Substitutions in a minibinder for a Methylobacterium YHS domain protein

The target was a YHS domain protein from Methylobacterium.

Target sequence: MGKIWLTRRGLLSLLPAAAILGPARAETPLGVPSLYAADPLTGLALRGYDAVSYRLGSEPVSGADGHDHVWSGLVWRFSSAANRGAFARAPEVYAPRLGGCDPEGVAAGRLVDADPLVASLYDGRLYLFRDAQRRARATPELLDAAEARWPDLRPAAAIGG

Starting binder sequence: QEEEEEENEEADEQFEELIDELAELFDEPDRKIRIEQAKELLDEFKKLVSKVPNPSQELKDKQQEFKIAFKVRVYLDRRQ

This is the structural model for those sequences.
């Protein structure tokens, strides 16, 4: 069949150049950290904790099946339809800053994964930290430095909204 | 029965508008205006709730959505 040649040419032209450019294969897409503390197995932002709940009580609450919203390439799960609705109208209000990365890491030019159970609210903004020691060290000056550095560190693939 | 369905359908659009207006306050830079407009929206919300004694589940969810967003709005403005 004459189309075998077109298929082989088409297939060869579909070979990803990135696979050939080894060094650009950033050693681990872990340099694309679990943005928003995402669970890589499930794709749930905040490991399934409800992003709205951080502002409603002293601790975040786990989301429940049936209350999901897709935003920024991740699934955000909520404990109620109302929390999901609130998030959907203004995701940036509720989502953690710095793509959910640890602020001390960001201020130092690194993307360090954070724990969704280690959080603080500062000036109406949610920050997640890798651990309690990093949270305890966070000052307003550190957070401002991290915010200033973030645009330069933000992964290009994470430019969603 | 039929009157309840009409009340729910009309109220659905009105709750939706209230929720949208509340969310738009995130773009309002003046704290005093945000607080005053949020109070006006809450008053309208309460009146609308009283007009629908038998809300559908979808309408109950919208009522709760407003309550949550309003609670968060109060929290944010207290820290400004």
């Amino acid at each position: 069949m004459g189309k075998i040649w077109l298929t082989r040419r088409g297939l060869l032209s579909l070979l990803p150049a990135a696979a050939i450019l080894g060094p650009a294969r950033a050693e681990t897409p872990l340099g694309v950290p679990s943005l928003y503390a995402a669970d890589p197995l499930t794709g749930l932002a905040l490991r399934g904790y409800d992003a709205v709940s951080y502002r409603l009580g002293s601790e975040p609450v786990s989301g429940a099946d049936g209350h999901d919203h897709v935003w920024s390439g991740l699934v955000w799960r909520f404990s109620s339809a109302a929390n999901r609705g609130a998030f959907a109208r203004a995701p940036e209000v509720y989502a953690p800053r710095l793509g959910g990365c640890d602020p001390e890491g960001v201020a130092a030019g690194r993307l360090v994964d954070a724990d969704p159970l280690v959080a603080s609210l500062y000036d109406g903004r949610l920050y997640l930290f890798r651990d309690a020691q990093r949270r305890a060290r966070a000052t307003p000056e550190l957070l401002d430095a991290a915010e200033a550095r973030w645009p330069d560190l933000r992964p290009a693939a994470a430019i969603g909204g | 029965q039929e009157e309840e369905e009409e009340e729910n359908e009309e109220a659905d659009e009105q709750f939706e508008e209230l929720i949208d207006e509340l969310a738009e306050l995130f773009d309002e830079p003046d704290r005093k205006i945000r607080i005053e407009q949020a109070k006006e929206l809450l008053d309208e919300f309460k009146k609308l709730v009283s007009k629908v004694p038998n809300p559908s589940q979808e309408l109950k969810d919208k009522q709760q959505e407003f309550k949550i967003a309003f609670k968060v709005r109060v929290y944010l403005d207290r820290r400004q």

All structures and outcomes described here were computed, and binding was never measured.

The first mutant carried p.Glu65Arg in binder helix 3. Glu65 had packed against target Ala82, Gly85 and Arg89 and formed a salt bridge with Arg89. Predicted binding was greatly reduced, and the starting design remained the current lead. The mutant had no reliable pose, probably because a pairing of opposite charges had become a meeting of two positive ones.

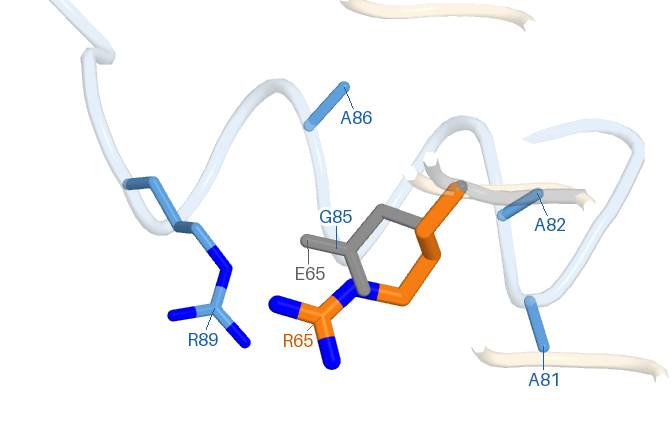
Overlay of p.Glu65Arg near target Ala82, Gly85, Ala86 and Arg89, with the old side chain gray, the new one orange and target residues blue. The close-ups each come from a single predicted structure, whose polar contacts are dashed; the text goes by what most predictions agree on, which may be fewer bonds.

One turn along the helix, p.Ile68Ser replaced a side chain that rested on target Leu56, Ala82 and Asn83. Predicted affinity fell sharply. The binder could not be placed with confidence. Serine is small and polar, and it likely left uncovered the largely nonpolar patch that isoleucine had filled.

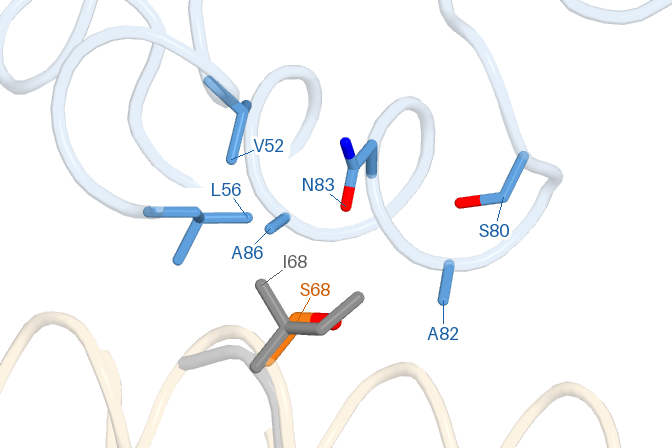
Overlay of p.Ile68Ser near target Leu56, Ala82 and Asn83.

In binder helix 1, p.Ala23Ile enlarged a residue that only grazed target Arg89. The substitution was expected to hurt badly. No dependable complex emerged, so the cause was uncertain. Alanine may have occupied a space too tight for a branched side chain, and isoleucine is also less favorable in a helix.

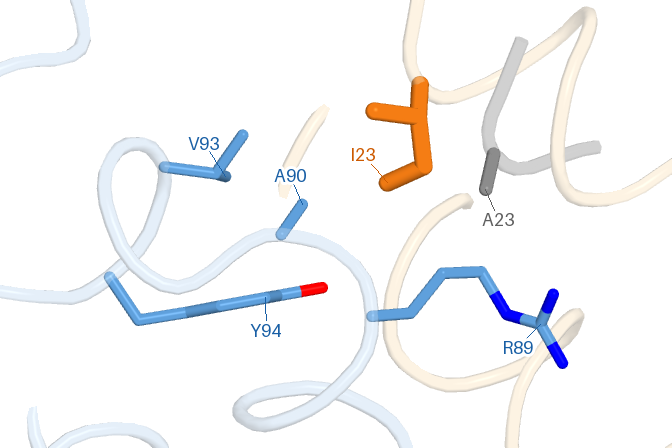
The p.Ala23Ile site beside target Arg89, Ala90, Val93 and Tyr94.

With p.Glu65Tyr, an aromatic ring replaced the binder glutamate that lay across target Ala82 and Gly85 and paired with Arg89. Predicted binding dropped steeply, and the pose was again uncertain. Tyrosine lacks arginine's repelling charge, so this result suggested that losing the carboxylate, adding bulk against the target helix, or both could be enough to do the damage.

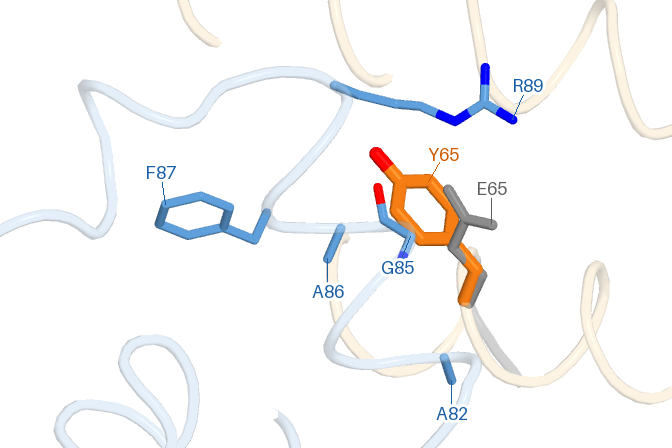
Overlay of p.Glu65Tyr near target Ala82, Gly85, Ala86 and Arg89.

The substitution p.Asp61Met altered a helix 3 residue that lightly brushed target Ala81 and Ala82. A large fall in predicted affinity followed. The mutant lacked a trustworthy pose, and the faint original contacts did not explain so great an effect.

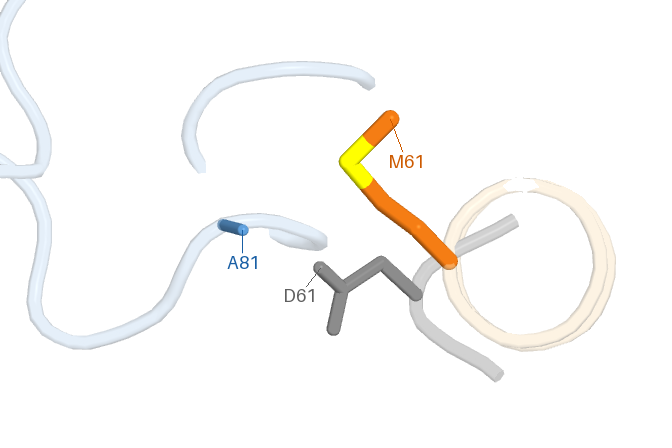
The p.Asp61Met site beside target Ala81.

Near the binder's C terminus, p.Arg79Gln replaced an arginine that had only marginal contact with Asp123 and Gly124 in a target loop. Predicted binding was improved, and this mutant became the current lead. Gln79 packed against Asp123. Arginine might have seemed the natural partner for an aspartate, but it had formed no salt bridge, and the shorter, neutral amide apparently settled against the loop more easily.

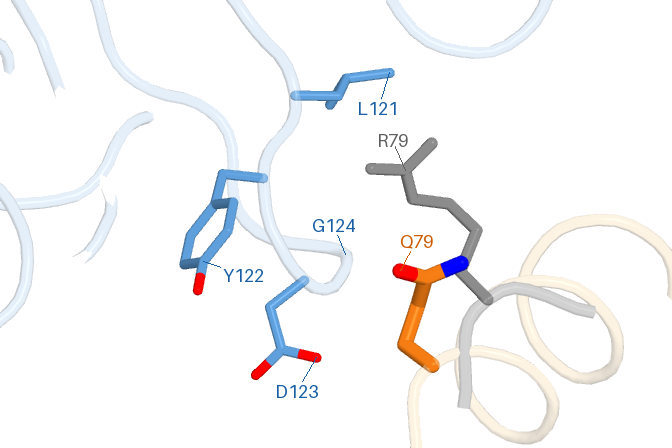
The p.Arg79Gln site beside target Leu121, Tyr122, Asp123 and Gly124.

Next, p.Glu6Arg reversed a charge early in binder helix 1, where the glutamate had no lasting contact with the target. This was expected to hurt, and the current lead was kept. Arg6 made no lasting contact either, so the interface offered no explanation. An indirect effect was possible, since negative charge tends to stabilize the N-terminal end of a helix.

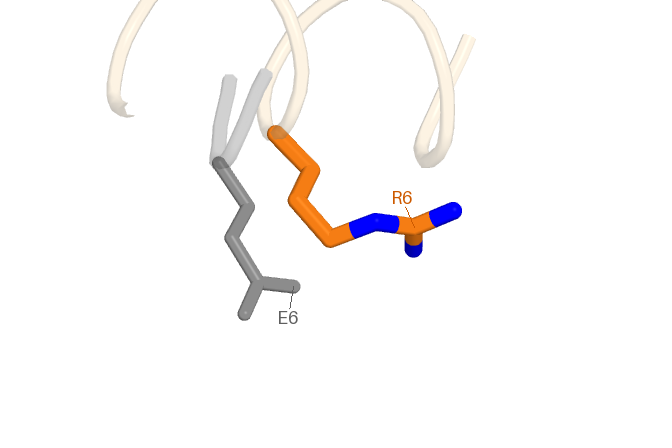
The p.Glu6Arg site, with no target residue close enough to be drawn.

The substitution p.Ile19Leu exchanged one isomer for another at a helix 1 position that packed on target Arg89. Predicted affinity rose greatly, and the mutant, which retained Gln79, became the current lead. Leu19 still packed on Arg89, while binder Glu65 gained a hydrogen bond to the backbone of target Ala86. Leucine branches one carbon farther from the backbone than isoleucine does. That shape may have suited the arginine's hydrocarbon stem and let helix 3 sit more snugly.

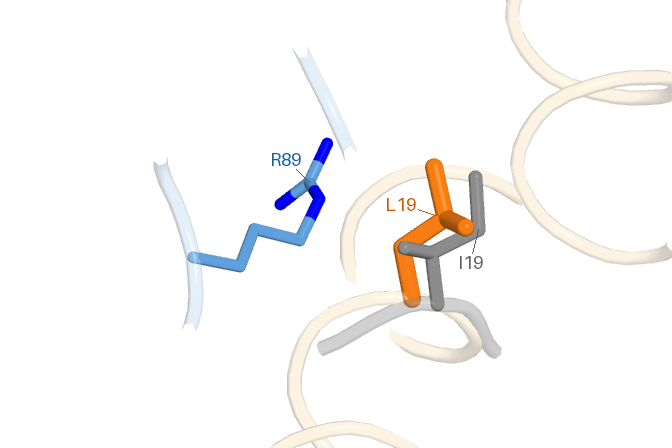
The p.Ile19Leu site beside target Arg89.

In the p.Glu16Asn mutant, a neutral amide replaced a helix 1 glutamate that formed a salt bridge with target Arg89. Predicted binding was essentially unchanged, and the substitution was not carried forward. Asn16 formed a hydrogen bond to the same arginine. With binder Asp20 and Glu65 still available to offset its charge, a neutral polar partner was apparently sufficient here.

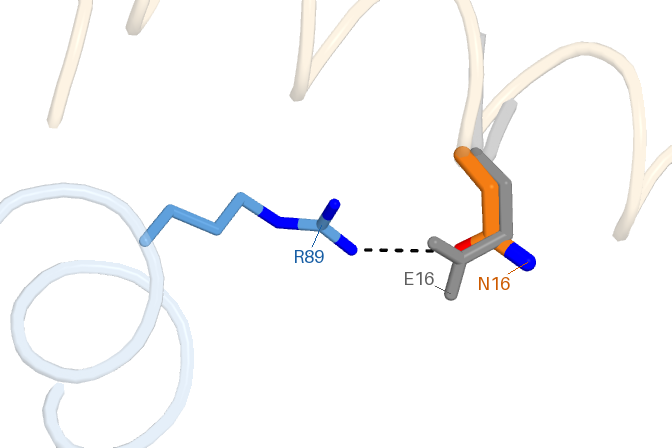
The p.Glu16Asn site beside target Arg89.

Farther along helix 1, p.Phe26Leu removed a ring that lay on target Ala90 and Val93. Predicted binding was much reduced. Leu26 reached Val93 but not Ala90. Binder Ile68 regained contact with target Asn83, while Glu65 lost both its packing on Arg89 and its hydrogen bond to Ala86. The broad ring probably helped set the binder's angle on the target, which a smaller hydrophobic group could not maintain.

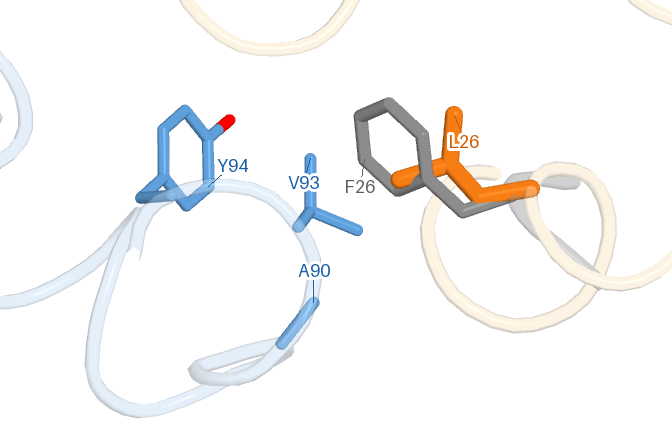
The p.Phe26Leu site beside target Ala90, Val93 and Tyr94.

The substitution p.Val72Ile added one carbon to a helix 3 side chain that sat against target Arg55 and Tyr94. Predicted affinity held about steady, so Val72 stayed in the current lead. Ile72 touched the same residues. The site seemed to have room for the extra carbon but nothing further for it to grip.

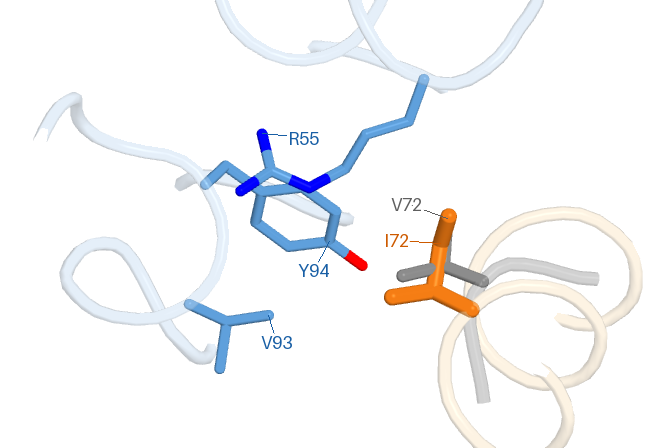
The p.Val72Ile site beside target Arg55, Val93 and Tyr94.

With p.Leu19Gln, a polar side chain took the place of the binder leucine resting on target Arg89. The predicted affinity was far lower. Gln19 packed on Arg89 and even formed a hydrogen bond to it, and binder Val72 and Tyr75 picked up contacts with target Leu56 and Arg55, respectively. However, binder Asp61 lost contact with target Ala81, and Glu65 lost its hydrogen bond to Ala86 and its packing on Arg89. The binder appeared to have shifted, suggesting that a new hydrogen bond was poor compensation for a well-fitted nonpolar group.

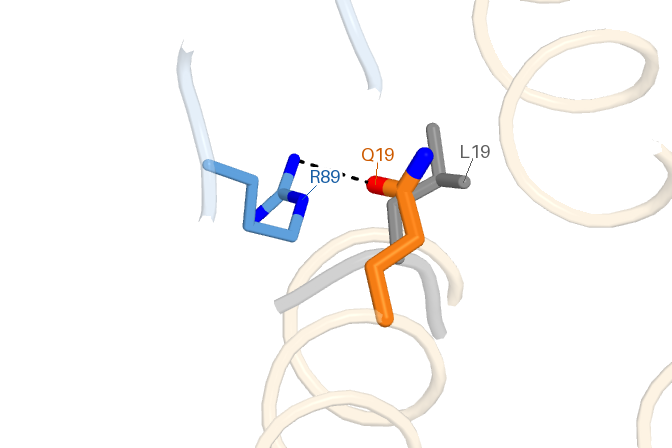
The p.Leu19Gln site beside target Arg89.

Late in binder helix 3, p.Arg78Ala trimmed a side chain that had no persistent contact with the target. It was expected to make little difference and was not adopted. Ala78 also stayed clear of the target, consistent with a position that contributed little to the interface.

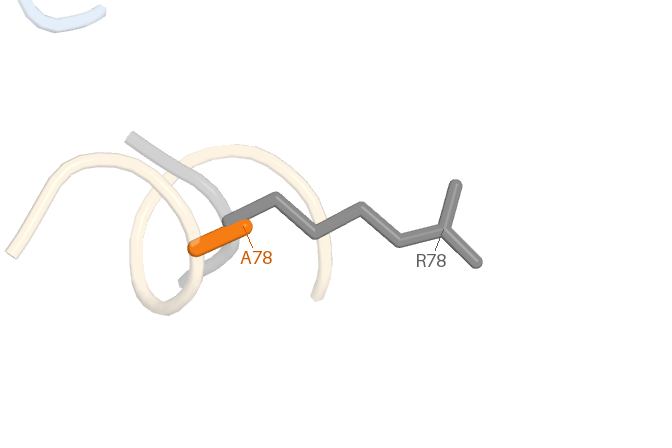
The p.Arg78Ala site, with no target residue close enough to be drawn.

The substitution p.Glu65Asp kept the charge but shortened the side chain by one carbon. In the current lead, Glu65 packed on target Ala82, Gly85, Ala86 and Arg89, with a hydrogen bond to the Ala86 backbone and a salt bridge to Arg89. Predicted binding was severely reduced. The binder adopted a different pose, in which Asp65 formed a salt bridge with target Arg55 and a hydrogen bond with Tyr94. Taken with the arginine and tyrosine mutants, this implied that the original site needed glutamate's reach as well as its charge.

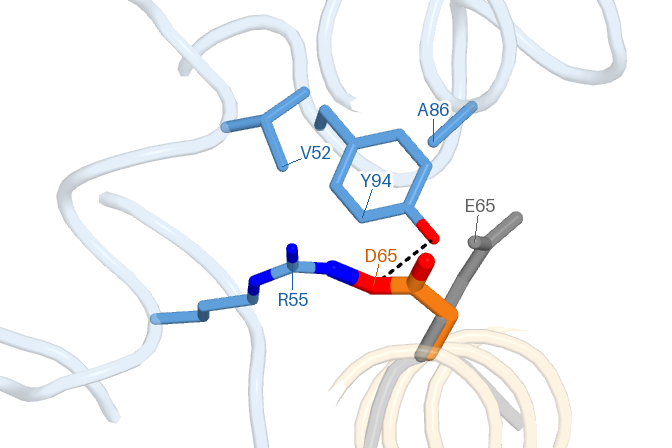
Overlay of p.Glu65Asp near target Val52, Arg55, Ala86 and Tyr94.

In helix 1, p.Leu19Trp put a large indole ring where leucine had packed on target Arg89. Predicted affinity fell a long way, and no convincing pose was found. Tryptophan can stack on arginine, but here it was probably too bulky. The ranking of leucine above isoleucine, glutamine and tryptophan pointed to a need for both nonpolar character and a particular shape.

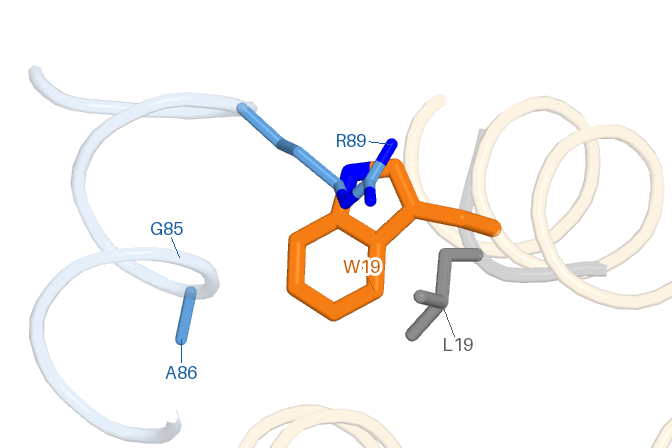
Overlay of p.Leu19Trp near target Gly85, Ala86 and Arg89.

The substitution p.Gln79Glu turned the binder amide that packed on target Asp123 into a carboxylate of similar size. Predicted binding was reduced, and Gln79 was retained. Glu79 had no stable contact with the target, plausibly because Asp123 repelled it. Since arginine had also ranked below glutamine, fit seemed to matter here alongside charge.

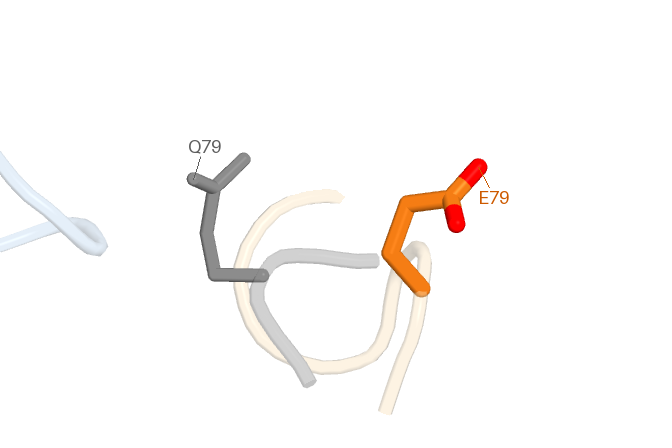
Overlay of p.Gln79Glu, with no target residue close enough to be drawn.

In helix 3, p.Lys71Trp replaced a lysine that just skimmed target Leu56. Predicted binding was about the same, and the current lead stood. Trp71 packed on target Arg55. This position probably lay at the rim of the interface, where a large ring could be accommodated without adding much.

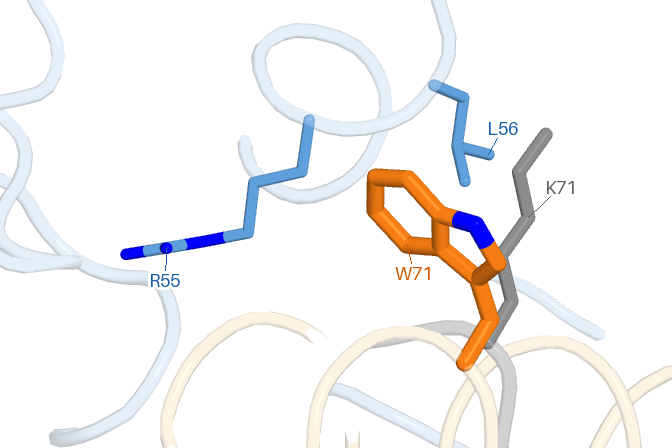
The p.Lys71Trp site beside target Arg55 and Leu56.

The p.Ile68Trp mutant enlarged the binder residue that, in the current lead, rested on target Leu56 and Ala82. This was expected to hurt greatly, and the substitution was discarded. The complex could not be modelled reliably. With serine apparently too small or polar and tryptophan likely too large, the patch seemed to suit a medium-sized hydrophobic side chain.

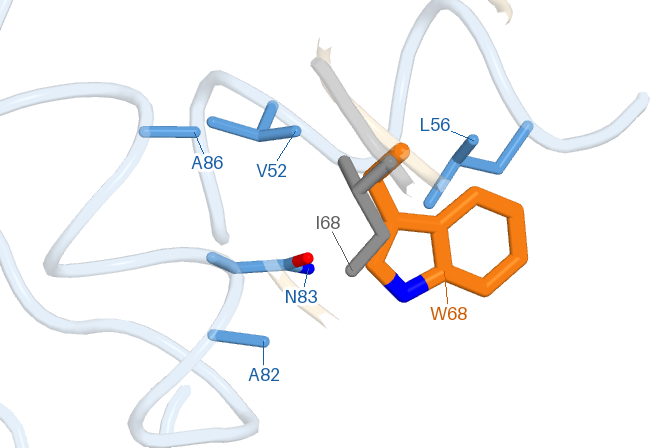
Overlay of p.Ile68Trp near target Leu56, Ala82 and Asn83.

The best design overall carried p.Arg79Gln and p.Ile19Leu. Its predicted binding was greatly improved over that of the starting design, and its interface was modelled with confidence.

Final binder sequence: QEEEEEENEEADEQFEELLDELAELFDEPDRKIRIEQAKELLDEFKKLVSKVPNPSQELKDKQQEFKIAFKVRVYLDRQQ

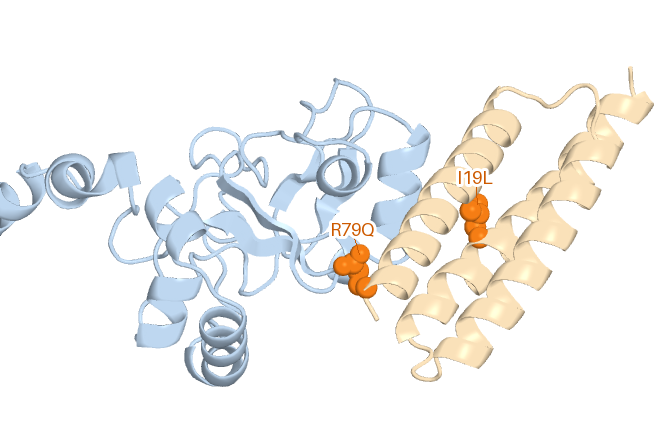
The final complex, with the target pale blue, the binder pale orange and the side chains of p.Ile19Leu and p.Arg79Gln as orange spheres.

The predictions favored a binder organized around target Arg89 and the helix that carries it. Binder position 65 called for glutamate, which reached both Arg89 and the Ala86 backbone, and position 19 did best with leucine against Arg89. Binder Glu16 and Asp20 added salt bridges to that arginine, although asparagine served about as well at 16 and position 20 was never varied. On the surrounding surface, the predictions preferred phenylalanine at binder position 26 over target Ala90 and Val93, isoleucine at 68 on Leu56 and Ala82, and valine or isoleucine at 72 against Arg55 and Tyr94. Neutral glutamine at 79 best suited target Asp123. Binder Gln64 and Leu76 also touched the target but went untested.

The predictions disfavored shortening, enlarging or reversing the charge of binder Glu65, polar or very bulky residues at 19 and 68, a smaller side chain at 26, and an acid at 79. Positions 71 and 78 tolerated the changes tried, but sparse contact did not guarantee tolerance: predicted binding was better with Glu6, Ala23 and Asp61 left in place.